# Side chains at the interface of an antibody and a putative zinc-finger protein

The target is a bacterial putative zinc-finger domain-containing protein: MFICKDLVENMMDYIDNELDMKTLEELEKHTSECPECRAFVDTYKRMLELTGKLKDRSFVTPEIRERLKALLKSKIKPC

The starting binder is an antibody Fv: VH: QVQLVQSGAEVKKPGASVKVSCKAFGYTFTNFAIHWVRQAPGQGLEWVGWIYPKNGETNYAQKFQGRVTMTRDTSISTAYMELSRLRSDDTAVYYCAREKGFFTPGGIWGQGTMVTVSS VL: DIQMTQSPSSVSASVGDRVTIACRASESVYSFLNWYQQRPGKAPQLLIYAASRLQSGVPSRFSGSGSGTDFTLTINSLQPEDFATYYCQQSLSDPYTFGGGTKLEIK

A model of the two together, with the target as the first chain:
Amino acid sequence: MFICKDLVENMMDYIDNELDMKTLEELEKHTSECPECRAFVDTYKRMLELTGKLKDRSFVTPEIRERLKALLKSKIKPC
Amino acid sequence: QVQLVQSGAEVKKPGASVKVSCKAFGYTFTNFAIHWVRQAPGQGLEWVGWIYPKNGETNYAQKFQGRVTMTRDTSISTAYMELSRLRSDDTAVYYCAREKGFFTPGGIWGQGTMVTVSS
Amino acid sequence: DIQMTQSPSSVSASVGDRVTIACRASESVYSFLNWYQQRPGKAPQLLIYAASRLQSGVPSRFSGSGSGTDFTLTINSLQPEDFATYYCQQSLSDPYTFGGGTKLEIK
């Protein structure tokens, strides 16, 4: 069963090029069919854009990134 | 067979509006966004925006905000793009494209609609 | 807006050659990078998505690589049907900008 909580982990693996083809296909399909998942992914992409702009800054550490990831998971609505 | 079929070529005068249609076949129309992309003669591709047919949500490139309107009619599986206050530099082929999924905009493309704006 | 710069703008090559096309983003787009092929007079078609994943039906002589800001499309052993224009596109942030295109012509 694919649930929205797993969406954050799959997104992280996507940007790291670590998703297998089957999981990527399921992720694409699920996020397209579910309006709430589309909205979450859109928000997540905006967070990635902002994080990318800040990656030259020393104050954005791996620990802070993990805390942000955990916070986002706690805000995901069930599909 | 997944397919997008667009309306025919249009010739318009500056200041007019044009509405291009994109009819979808072979899949559940409401499950995938339709992106619109244009290409001026001899030029590259330019993203205009997307519409998500399930709820009608739209997202437009800033350049077109205020002049473009994307709509859909789910009863006939058709998306529309209307561009108003046309200028000569709006002359282009306008494509609709169904996303492969939310991460990948241009999975399947329509054949294109030539819109010519001339005095 | 994220700017996408392709190089070269055109390349002449012969059947059987290996061709490499570069695409650079003005800021990180992670793996949100797609490649399209457009034959003369035709609509674009998806070749590569997620930077390196081949779209179904695309021959294995095409490959994509890179992440972040620097990406490459490679065509091994060119075939006559590969003479077309190639575009990269970032799909991280709207507007989902395209590169300027690379025209691949027969030598």

The site is mostly helical. The target offers a largely nonpolar surface around Met11, Tyr14, Ile15, Leu27, Val41 and Leu48, along with charged residues such as Glu28, Arg38, Asp42, Lys45 and Glu49. Binder residues are marked VH or VL, and unmarked residues belong to the target. Numbering is sequential along each chain.

All structures here are computational predictions, and each effect is calculated at the modelled interface rather than measured. Each mutant is made from, and compared with, the working design, meaning the best design so far.

## CDR-L3, CDR-H3 and their surroundings

We begin with VL leucine 92 to valine. This CDR-L3 leucine lies against Lys45, Leu48 and Glu49. The swap is strongly disfavored by the calculation. The mutant cannot be placed reliably on the target, so its contacts are unknown. Valine is shorter and branches nearer the backbone, and may fail to reach the helix.

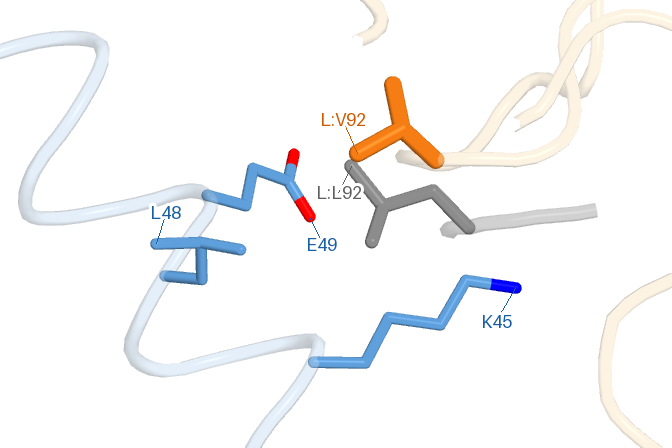
VL leucine 92 to valine, with the old side chain in gray, the new one in orange, and target Lys45, Leu48 and Glu49 in blue. Only one of the repeated predictions is pictured each time, with dashes for its possible hydrogen bonds; the text goes by what most predictions agree on, which may be fewer bonds.

The next mutant pairs VH phenylalanine 102 to aspartate with VH threonine 104 to lysine, both in CDR-H3. The ring covers Thr31, Arg38, Val41 and Asp42, while the threonine hydrogen-bonds to Glu28. The predicted effect is strongly negative, and no dependable complex emerges. Burying a carboxylate near Val41 and Asp42 could be costly, though the lysine may share the blame.

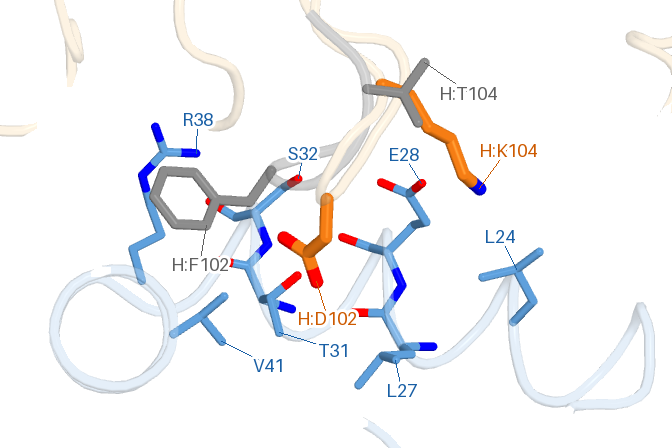
VH phenylalanine 102 to aspartate and VH threonine 104 to lysine, overlaid on the earlier pose near target Glu28, Thr31, Arg38 and Val41.

Now take VH tyrosine 52 to asparagine, VL tyrosine 49 to histidine and VL arginine 53 to leucine. VH Tyr52 touches Pro35 and Arg38 and hydrogen-bonds to the Ser32 backbone. VL Tyr49, in the framework, rests on Leu24, and VL Arg53 touches Met21 and Leu24 while bonding to the Leu19 backbone. The calculation disfavors the combination. Its binding geometry is uncertain, but the shorter side chains may give up contacts on both target loops.

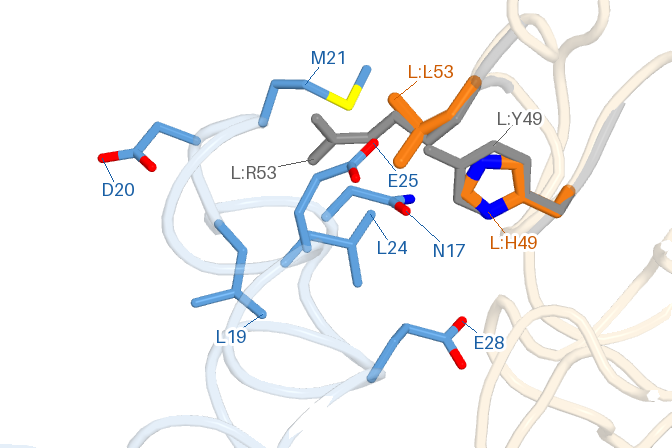
VL arginine 53 to leucine and VL tyrosine 49 to histidine, overlaid on the earlier pose near target Leu19, Met21 and Leu24.

Another mutant combines VH phenylalanine 102 to leucine, over Val41, with VL tyrosine 30 to methionine. The CDR-L1 tyrosine contacts Ile15 and Leu48 and hydrogen-bonds to the backbone of Leu48 and Gly52. Here the predicted effect is negative, with no trustworthy pose to inspect. Both replacements are nonpolar, which suggests that hydrophobicity alone is insufficient at one or both positions.

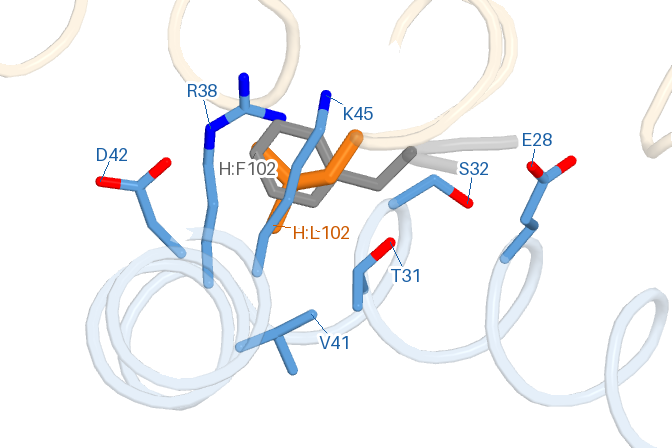
VH phenylalanine 102 to leucine beside target Thr31, Arg38, Val41 and Asp42.

Consider VH tryptophan 50 to aspartate with VH threonine 104 to asparagine. The tryptophan only grazes Arg38, and the threonine bonds to Glu28. The calculation is essentially indifferent, so the starting Fv remains the working design. VH Asp50 finds no lasting partner, and VH Asn104 hydrogen-bonds to Tyr14. VH Phe103 gains Leu24, while VH Asn31 loses Glu33, VH Tyr52 loses Pro35 and VH Gly101 loses its backbone bond to Glu28. Gains and losses may cancel.

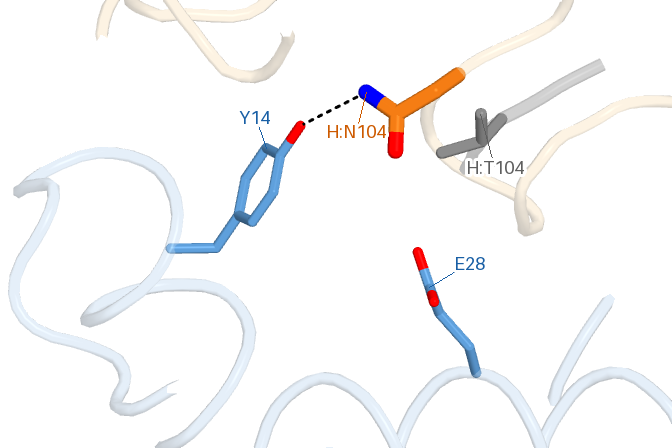
VH threonine 104 to asparagine with target Tyr14 and Glu28.

## The helical face around Val41 and Asp42

This mutant carries VH phenylalanine 32 to tyrosine, VH phenylalanine 102 to isoleucine and VH phenylalanine 103 to leucine. The first ring touches Ser32, the second covers the Val41 patch, and the third sits among Met11, Tyr14, Leu27, Glu28, Thr31 and Val41. The set is favored by the calculation and becomes the working design.

VH Tyr32 keeps Ser32, VH Ile102 keeps Arg38 and Val41, and VH Leu103 keeps Met11, Tyr14, Leu27 and Glu28. VL Phe32 now also reaches Met11. A slimmer CDR-H3 may let the surfaces settle together, but this mutant alone cannot assign the credit.

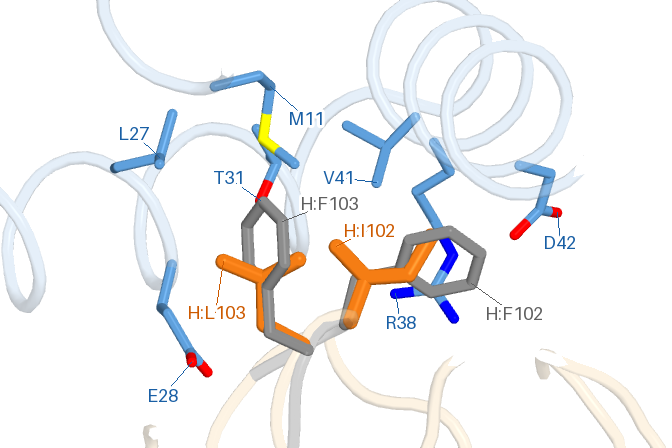
VH phenylalanine 103 to leucine and VH phenylalanine 102 to isoleucine among target Met11, Leu27, Glu28, Arg38 and Val41.

Next comes VL aspartate 94 to tyrosine, where the aspartate has no persistent target contact. The predicted effect is positive, and the swap is carried forward. The tyrosine hydrogen-bonds to Asp42 and lies against Arg46. VL Leu92 adds a backbone hydrogen bond to Arg46, and VL Glu27 is no longer close to the like-charged Glu49. The gain probably reflects these contacts, the removal of a negative charge near Asp42, or both.

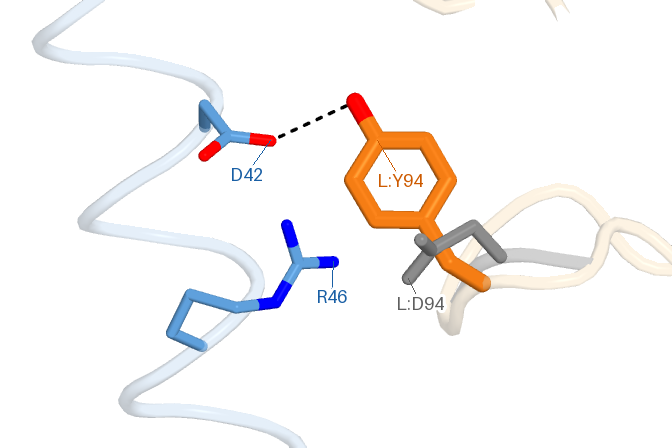
VL aspartate 94 to tyrosine with target Asp42 and Arg46.

VH isoleucine 102 to phenylalanine arrives together with VH glycine 106 to leucine. The isoleucine touches Arg38 and Val41 and makes backbone hydrogen bonds to Ser32 and Lys45, while the glycine has no stable partner. The calculation favors the pair, and both enter the working design. The restored ring again spans Thr31, Arg38, Val41 and Asp42. Broader packing is a plausible reason, although VH Leu106, itself without steady contact, could act through loop shape.

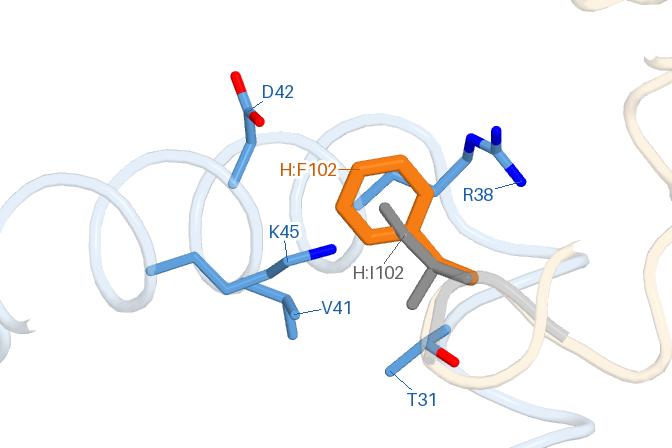
VH isoleucine 102 to phenylalanine against target Thr31, Arg38, Val41 and Asp42.

## The heavy-chain loops and their light-chain neighbors

Take VH asparagine 31 to serine with VL serine 91 to aspartate. The asparagine rests on Glu33, and the serine's backbone bonds to Lys45. This mutant is disfavored by the calculation. VH Ser31 only brushes the target. VL Asp91 keeps the backbone bond but forms no salt bridge, VL Tyr96 loses its bond to Lys45, and VL Glu27 again approaches Glu49. Thinner packing or disturbed bonding around Lys45 could be responsible.

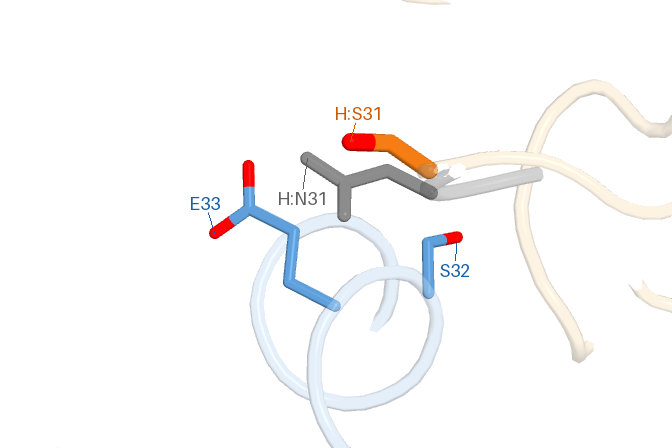
VH asparagine 31 to serine near target Ser32 and Glu33.

The following mutant has VH tyrosine 32 to phenylalanine, VH threonine 104 to arginine and VL serine 31 to threonine. The old residues respectively touch Ser32, bond to Glu28 and bond to the Ile15 backbone. The predicted effect is large and negative.

VH Phe32 still touches Ser32, and VL Thr31 bonds to Tyr14. VH Arg104 forms a salt bridge with Asp42 but sits close to the positive Arg38 and Lys45. VH Phe102 loses Thr31 and Arg38, and VH Lys54 loses its bond to the Glu33 backbone. Repulsion and rearranged packing may outweigh the new interactions, which include a salt bridge from VH Lys100 to Glu28.

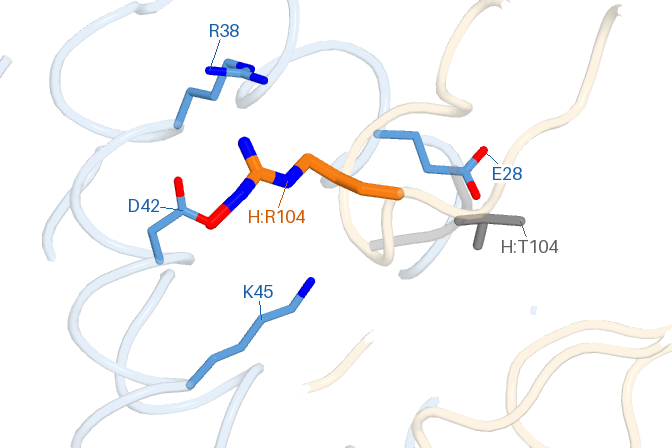
VH threonine 104 to arginine with target Glu28, Arg38, Asp42 and Lys45.

VH leucine 103 to phenylalanine is tested alone. The leucine contacts Met11, Tyr14, Leu27 and Glu28, with a backbone bond to Glu28. The calculation disfavors the swap. Phenylalanine keeps all of these and adds Thr31 and Val41, so the contacts do not explain the result. Perhaps the ring crowds the site. This comparison isolates a preference for leucine in the working design.

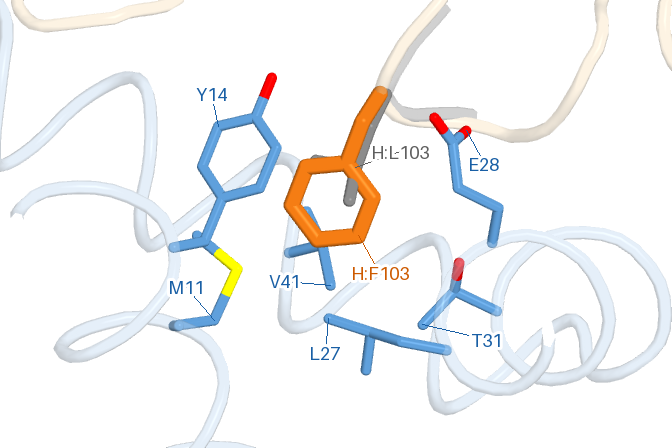
VH leucine 103 to phenylalanine among target Met11, Tyr14, Leu27, Glu28, Thr31 and Val41.

## CDR-L1 and partner positions

Now VH phenylalanine 102 to valine accompanies VL tyrosine 30 to aspartate. The first ring covers the Val41 patch, and the second covers Ile15 and Leu48. The predicted effect is negative. VH Val102 keeps most of the ring's partners and gains a backbone bond to Ser32, but loses Asp42. VL Asp30 scarcely reaches Ile15 and Leu48, and a short, charged group probably suits that nonpolar surface poorly. Either swap could contribute.

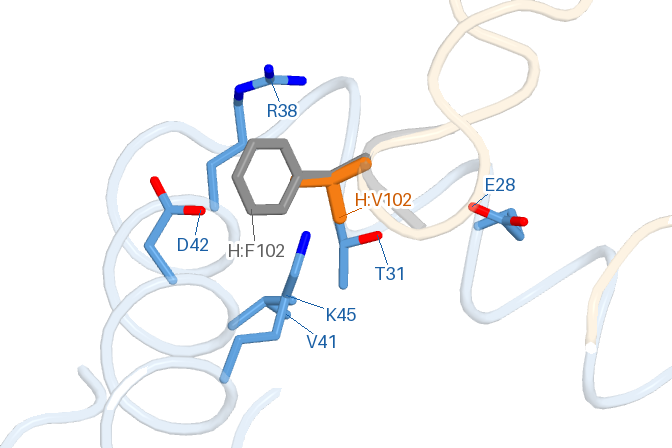
VH phenylalanine 102 to valine beside target Thr31, Arg38, Val41 and Asp42.

Another combination is VH asparagine 31 to serine, VL tyrosine 30 to serine and VL tyrosine 96 to proline. The asparagine touches Glu33, VL Tyr30 covers Ile15 and Leu48, and VL Tyr96 bonds to Lys45. The calculation strongly disfavors this mutant and leaves its placement unresolved. Losing both tyrosines plausibly removes packing and hydrogen bonds, and proline may also distort CDR-L3.

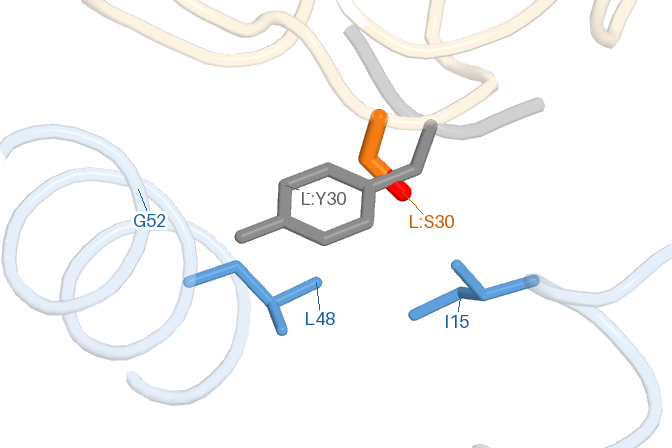
VL tyrosine 30 to serine near target Ile15, Leu48 and Gly52.

Consider VL tyrosine 30 to tryptophan with VL tyrosine 94 to threonine. The former tyrosine lies on Ile15 and Leu48, and the latter engages Asp42 and Arg46. The predicted effect is about neutral, and the working design is unchanged. VL Trp30 preserves the packing and the bond to the Leu48 backbone while adding Thr51. VL Thr94 makes no lasting contact. The larger ring may offset that loss, or much of the earlier gain at VL 94 may come from removing aspartate.

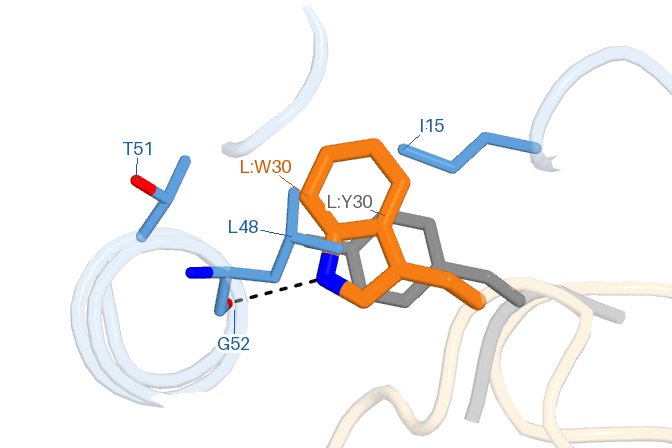
VL tyrosine 30 to tryptophan with target Ile15, Leu48, Thr51 and Gly52.

VL phenylalanine 32 to tyrosine adds a hydroxyl to a ring surrounded by Met11, Tyr14, Ile15, Lys45 and Leu48. The swap is strongly disfavored by the calculation. The tyrosine loses Met11 and Tyr14, and VL Glu27 moves near Glu49. This largely nonpolar site probably cannot accommodate the hydroxyl without displacing the ring.

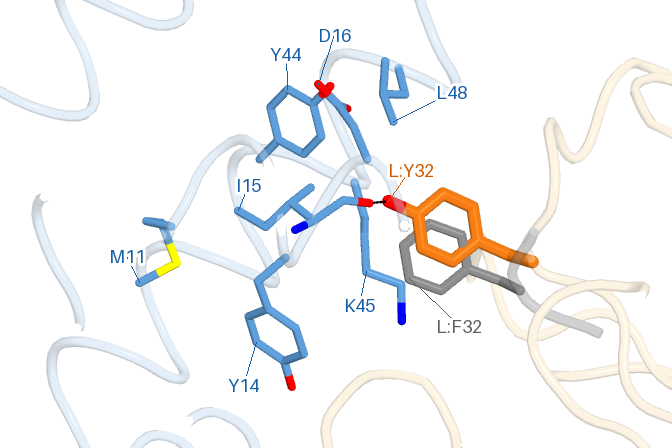
VL phenylalanine 32 to tyrosine among target Met11, Tyr14, Ile15, Lys45 and Leu48.

## The whole interface

The best design overall is: VH: QVQLVQSGAEVKKPGASVKVSCKAFGYTFTNYAIHWVRQAPGQGLEWVGWIYPKNGETNYAQKFQGRVTMTRDTSISTAYMELSRLRSDDTAVYYCAREKGFLTPLGIWGQGTMVTVSS VL: DIQMTQSPSSVSASVGDRVTIACRASESVYSFLNWYQQRPGKAPQLLIYAASRLQSGVPSRFSGSGSGTDFTLTINSLQPEDFATYYCQQSLSYPYTFGGGTKLEIK

It differs from the start by VH Tyr32, VH Leu103, VH Leu106 and VL Tyr94. The calculation strongly favors it over the starting Fv, with moderate confidence in the modelled interface.

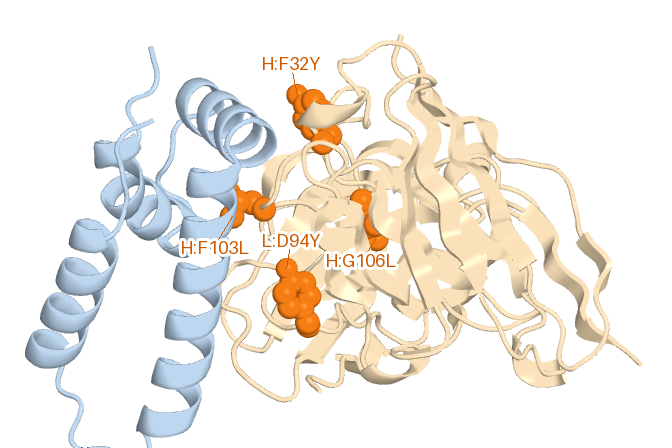
The final complex, with the target in pale blue, the binder in pale orange and the side chains that differ from the start as orange spheres.

The predictions favor well-fitted nonpolar side chains on this target's helices: phenylalanine at VL 32, leucine at VH 103 and leucine at VL 92, each supported by a single swap. Combined swaps also point, less directly, to phenylalanine at VH 102 and a hydrogen-bonding aromatic, tyrosine or perhaps tryptophan, at VL 30.

Around that core, they favor neutral polar partners for the target's charges. The clearest is tyrosine at VL 94, facing Asp42 and Arg46, with weaker evidence for tyrosine at VL 96 and a small polar residue at VH 104. They argue against a hydroxyl on the VL 32 ring, valine at VL 92 and phenylalanine at VH 103 and, more tentatively, against positive charge at VH 104 or small side chains at VL 30 and VH 102.